The target is holo-[acyl-carrier-protein] synthase from Gammaproteobacteria.

Target sequence: MILGIGTDLAVIERVAQAVERRGERFARRILTDYELERFRTHPQPVSYLAKRFAAKEAAAKAIGTGIGKISWQDLEIRSAESGAPQLVLLGAAAERYQNYPQLVCHLSISDDGGLAQAFVVLEARG

Starting minibinder: DPSPELENPSYPEVMVEARTALAEKDPDEDPRAVIDRIVAEFAAEYGDRFDADYWRSYLYSQL

Every structure and outcome here comes from prediction, not from measurement.

The first variant combines E13D and V16I in the binder's helix 1. E13 lies against target A18 and forms salt bridges with R21 and R22, while V16 nestles among target F26, R29, I30, F53 and W72. The pair is predicted to weaken binding greatly, so the starting design remains the reference. The variant cannot be placed reliably on the target, which leaves no new contacts to interpret. Isoleucine may crowd a snug site, but its effect can't be separated from that of the shorter acid.

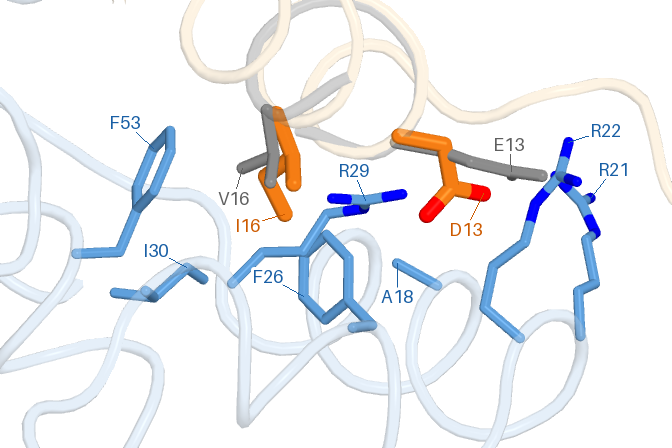
E13D and V16I overlaid on the earlier pose near target R21, R22, F26 and F53, with old side chains gray, new ones orange and target residues blue. Dashes in these pictures mark polar contacts in a single prediction; the text counts only contacts that most of the models share.

Y46F removes the hydroxyl from a helix 2 tyrosine that only grazes target R21 and R22. The modelled interaction gets stronger, and this becomes the reference. F46 now rests against target R21, which also gains a backbone hydrogen bond with binder L6, although binder F42 loses touch with target R22. Without its polar tip, the ring probably settles more easily along the arginine side chain.

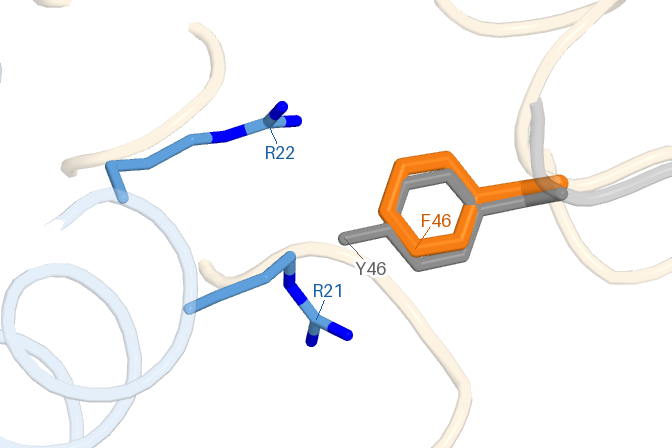
Y46F beside target R21 and R22.

Next, E13D is paired with L22S, further along helix 1. In the reference, E13 touches target A18 and pairs with R21 and R22, while L22 just brushes target G68. This combination is computed to be strongly unfavorable and is dropped. No dependable bound arrangement emerges, so contacts can't explain the result. Serine favors a helix less than leucine does and offers less nonpolar surface, but either swap could contribute.

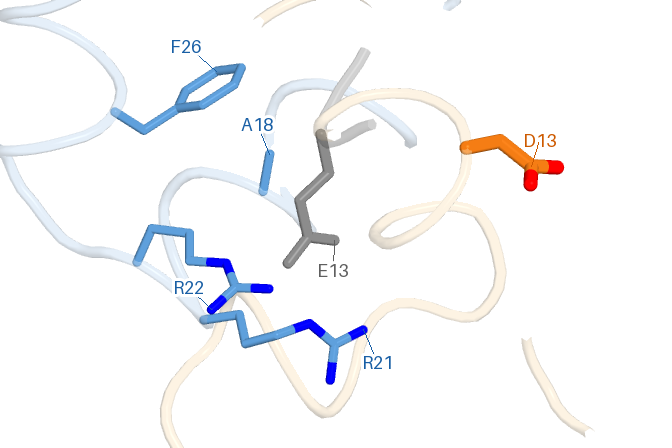
E13D superimposed on the earlier pose, with target A18, R21, R22 and F26.

L6K and E45D alter separate parts of the binder. L6, in the N-terminal loop, contacts target Q17 and makes a backbone hydrogen bond to R21; E45, in helix 2, forms a salt bridge with target R22. The variant is predicted to bind more weakly, and the reference stands. Neither new residue keeps a consistent target contact. Lysine may be unwelcome near the target's arginines, and aspartate may fall short of its partner, though the share of each is unknown.

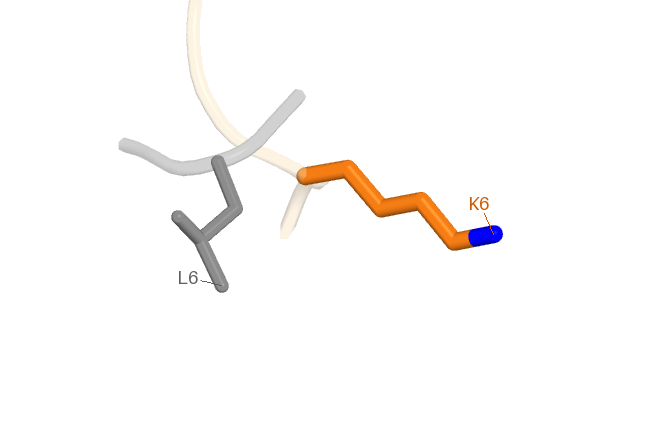
L6K, with the old binder overlaid on the new pose and no target residue near enough to draw.

E13M puts a neutral, flexible side chain in place of the glutamate that bridges to target R21 and R22. Predicted binding is about the same, so E13 stays. Methionine lies along target A18, R21 and R22. Elsewhere, binder F42 regains target R22 and binder E45 pairs with target R21, while binder L6 loses its hydrogen bond. Nonpolar contact with the arginine stems, helped by these adjustments, seems able to stand in for the charge.

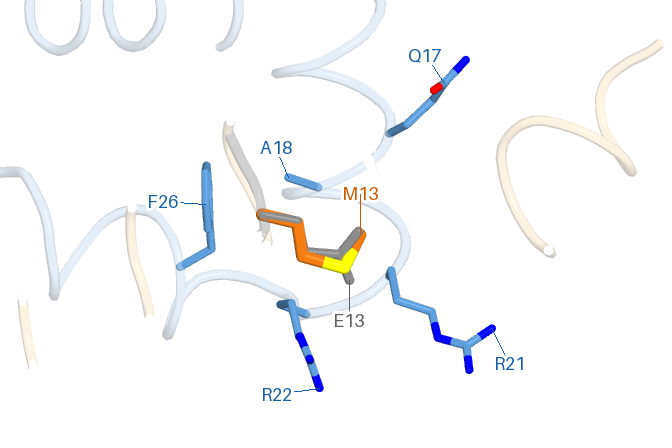
E13M among target Q17, A18, R21, R22 and F26.

S10L changes the loop just before helix 1, where serine touches target R14 and hydrogen bonds to its backbone. The swap is predicted to strengthen binding and joins Y46F in the reference. The leucine itself only skims target R21, but the binder shifts on the target. Binder E5 now lies against target D8 and L9, despite sharing the aspartate's charge, while the binder gives up its L6 bond to target R21 and its A23 contact with target G68. The benefit likely comes from this repositioning more than from anything the leucine touches.

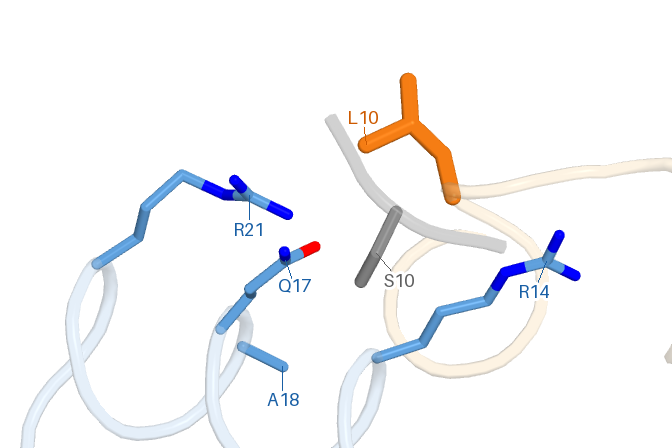
S10L with target R14, Q17, A18 and R21.

In helix 1, E17D shortens an acid that forms a salt bridge with target R29. The modelled interaction is essentially unchanged, and the swap is not carried forward. Aspartate makes the same bridge, presumably because the long, flexible arginine can accommodate a partner that is shorter by a methylene.

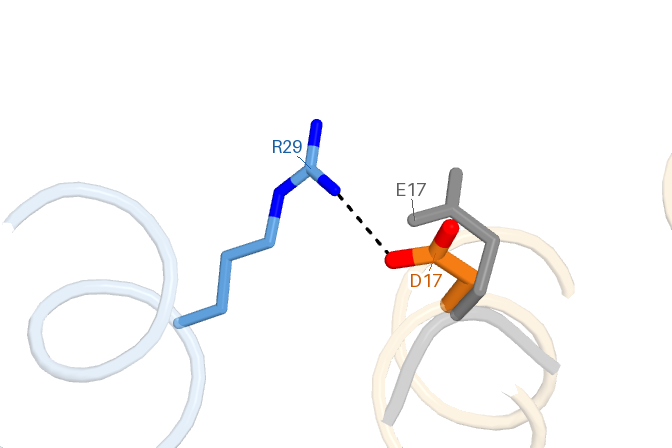
E17D next to target R29.

N8D and K25R both fall in binder loops. N8 has a backbone hydrogen bond to target R14, and K25 has no regular partner on the target. Together they are predicted to be harmless but no help, leaving the reference as it is. The new aspartate keeps the backbone bond, binder R25 makes glancing contact with target G68, and binder E5 slips off target L9. Neither side chain appears to add anything substantial.

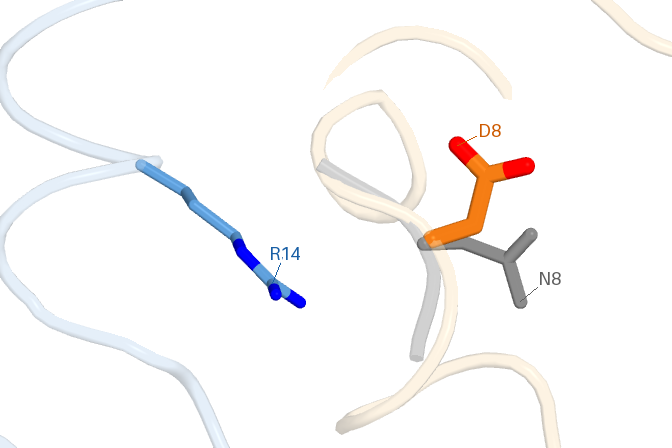
N8D from the double swap, beside target R14.

N8D then appears alone, again replacing the asparagine whose backbone bonds to target R14. It is computed to be neutral, and N8 is retained. The bond survives, as makes sense for a main-chain interaction. Binder P9 picks up target R14 and binder Y11 hydrogen bonds to target D8, while binder M15 leaves target I67. These small changes may simply offset one another.

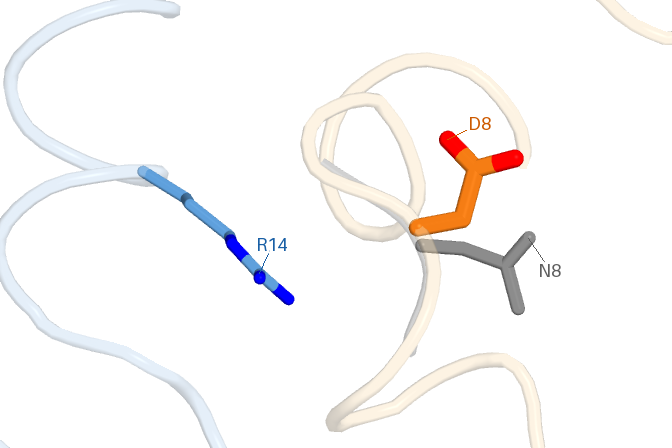
N8D as a single swap, with target R14.

Another variant combines E5Y with M15R. Loop residue E5 sits against target D8 and L9, with a backbone hydrogen bond to R14 and a salt bridge to K61. M15, in helix 1, leans on target F53 and I67. The modelled interaction gets weaker, so neither swap is kept. Y5 finds no lasting contact, whereas binder R15 still touches target F53 and pairs with E57, but lets go of I67. New hydrogen bonds from binder E7 and R19 to target R14 and I70, respectively, apparently don't compensate. The cost could lie in the lost loop contacts, in a charge beside a nonpolar patch, or in both.

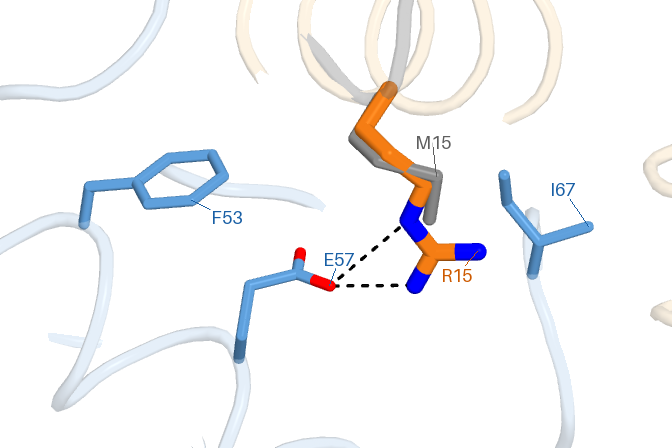
M15R with target F53, E57 and I67.

L22R introduces a positive charge where the binder's helix 1 leucine now rests on target I67. It is predicted to be harmful, and leucine stays. The arginine contacts target G68 instead. Binder M15 also loses target F53 and I67, and binder V16 loses its backbone hydrogen bond to target W72. This suggests that a nonpolar contact here helps seat the preceding turns of the helix.

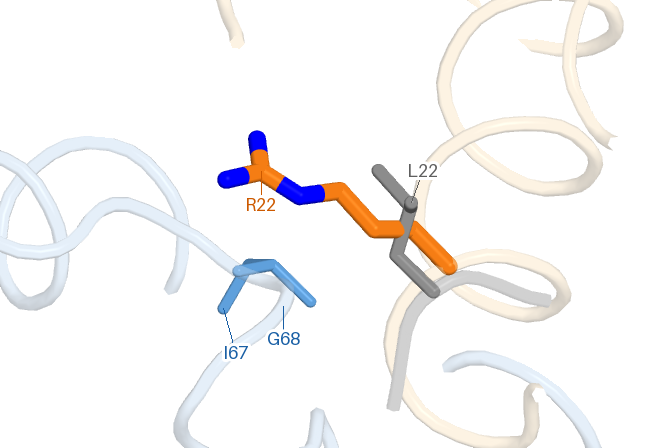
L22R beside target I67 and G68.

E7Q and M15K change a loop glutamate at the fringe of target R14 and the methionine lying on target F53 and I67. This variant is predicted to bind much more weakly and is set aside. Q7 remains peripheral. K15 forms a salt bridge with target E57 but abandons the nonpolar contacts, and binder E5 comes away from target D8, L9 and R14. Both variants with a positive residue at position 15 therefore gain an ion pair yet fare worse in prediction. That hints at a nonpolar preference, though neither isolates the swap.

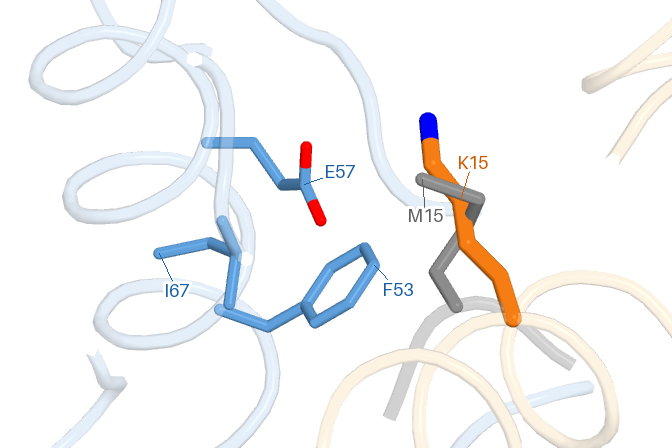
M15K near target F53, E57 and I67.

E13D now comes by itself, at a point where E13 touches target A18, R22 and F26 and pairs with R21 and R22. Computed binding hardly moves, and the reference keeps glutamate. Aspartate preserves the salt bridges and the A18 contact, while binder P12 takes up target F26 and binder F42 meets target R22. This tolerance casts suspicion on V16I and L22S in the earlier pairs, but those were made before S10L shifted the pose, so the comparison is imperfect.

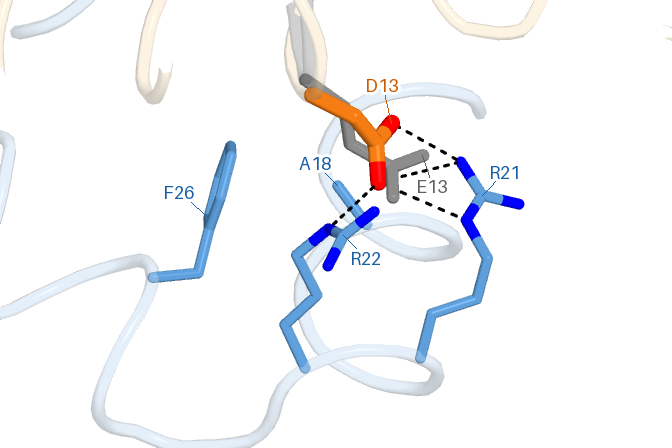
E13D with target A18, R21, R22 and F26.

V16F and T20Y place aromatic rings on successive turns of helix 1. V16 fits among target F26, R29, I30, F53 and W72, and both its backbone and binder T20 hydrogen bond to that tryptophan. The swaps are predicted to weaken binding sharply and are not adopted. F16 keeps the backbone bond and reaches target R25, but no longer nestles against F53 or W72. Y20 trades its hydrogen bond for contact with target R29, which loses its salt bridge to binder E17. One or both rings are probably too bulky for this stretch.

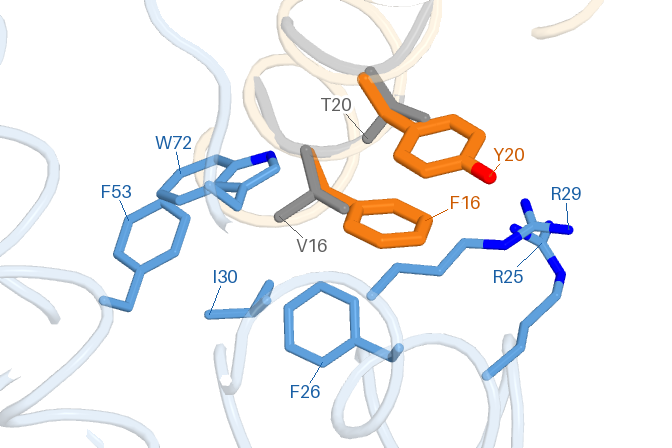
V16F and T20Y amid target R25, F26, R29, I30, F53 and W72.

Also in helix 1, T20D and A23T replace the threonine bonded to target W72 and an alanine touching target S71. The pair is computed to be favorable, and both swaps enter the reference. D20 forms a salt bridge with target R29, and T23 spreads across the target loop at G68, K69, I70 and S71. Binder R19 gains target S71, binder E5 exchanges contacts with target D8 and K61 for A10, and binder M15 loses target F53. Charge pairing and fuller coverage of the loop are both plausible reasons, and neither swap can take sole credit.

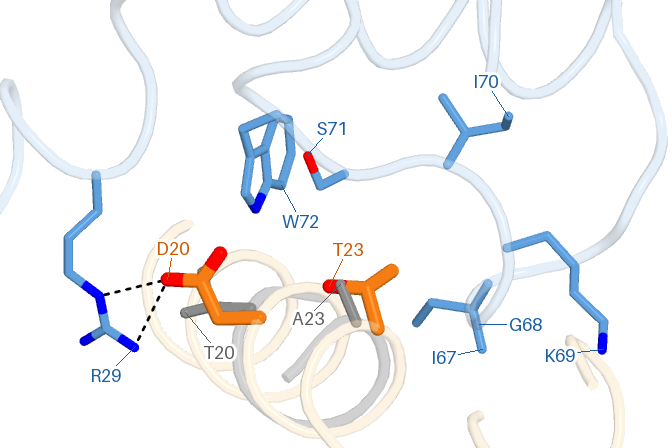
T20D and A23T with target R29 and the stretch from I67 to W72.

R19W replaces a helix 1 arginine that pairs with target E57 and runs alongside I67, S71 and W72. The modelled interaction becomes far weaker, so arginine is kept. Tryptophan touches only target I67 and G68, and the salt bridge is gone. Other contacts reshuffle too, with binder E5 losing target L9 and binder P12 trading target V15 for F26. Arginine likely suits this site because its slender stem fits beside nonpolar groups while its tip reaches the acid, which a rigid, neutral ring can't mimic.

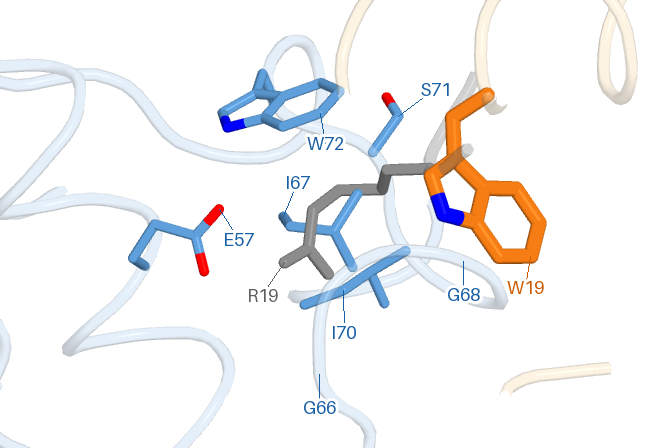
R19W with target E57, I67, G68, S71 and W72.

S3Y and N8Y add tyrosines to the N-terminal loop, where S3 has no persistent target contact and N8 makes its backbone bond to target R14. They are predicted to make little difference, and the reference is unchanged. Y3 stays unengaged and Y8 only brushes R14. Binder M15 and V16 regain target F53, binder Y11 switches its hydrogen bond from target E57 to D8, and binder E5 leaves target A10. The rings seem to find no surface to settle into.

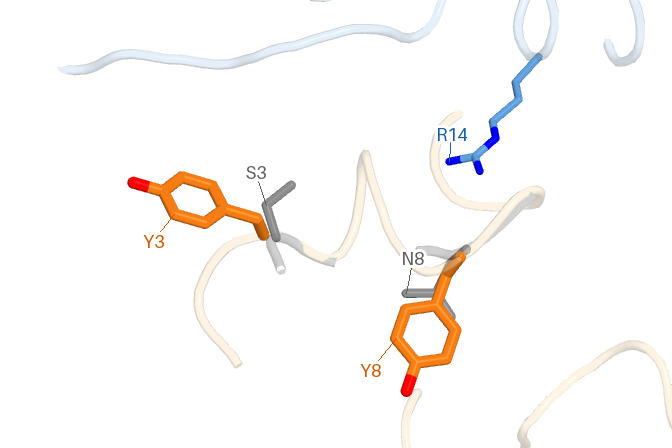
S3Y and N8Y, shown with target R14.

The best design overall carries S10L, T20D, A23T and Y46F. It has a confidently modelled interface and is predicted to bind much more tightly than the start.

Final sequence: DPSPELENPLYPEVMVEARDALTEKDPDEDPRAVIDRIVAEFAAEFGDRFDADYWRSYLYSQL

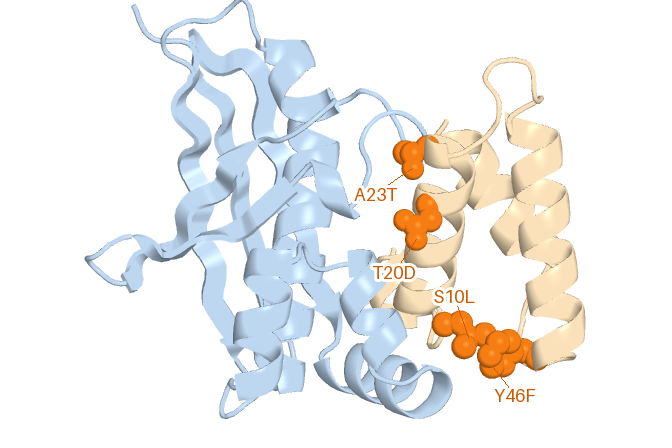
The whole final complex, with the target pale blue, the binder pale orange and side chains that differ from the start as orange spheres.

For this target, the predictions favor a binder whose helix 1 combines modestly sized nonpolar side chains with well-placed charges. Binder P12 sits on target R14, V15 and F53, and a compact V16 fits among target F26, I30 and W72. Binder M15 and L22 cover target I67, while binder R19 reaches target E57. Acids at binder positions 13, 17, 20 and 45 face target R21, R22 and R29, although position 13 also accepts methionine, and either acid serves at 13 or 17 as a single swap. The models also favor D20 together with T23 against the target's G68 to S71 loop, phenylalanine at binder position 46 against target R21, and leucine at position 10, probably for its effect on the pose.

The clearest things to avoid, by prediction, are tryptophan in place of binder R19 and arginine in place of L22. Paired swaps argue less directly against positive charge at binder position 15, extra bulk at 16 and 20, serine at 22, and giving up the contacts of E5, L6 or E45. A new salt bridge is not expected to help automatically, especially where it displaces a nonpolar contact.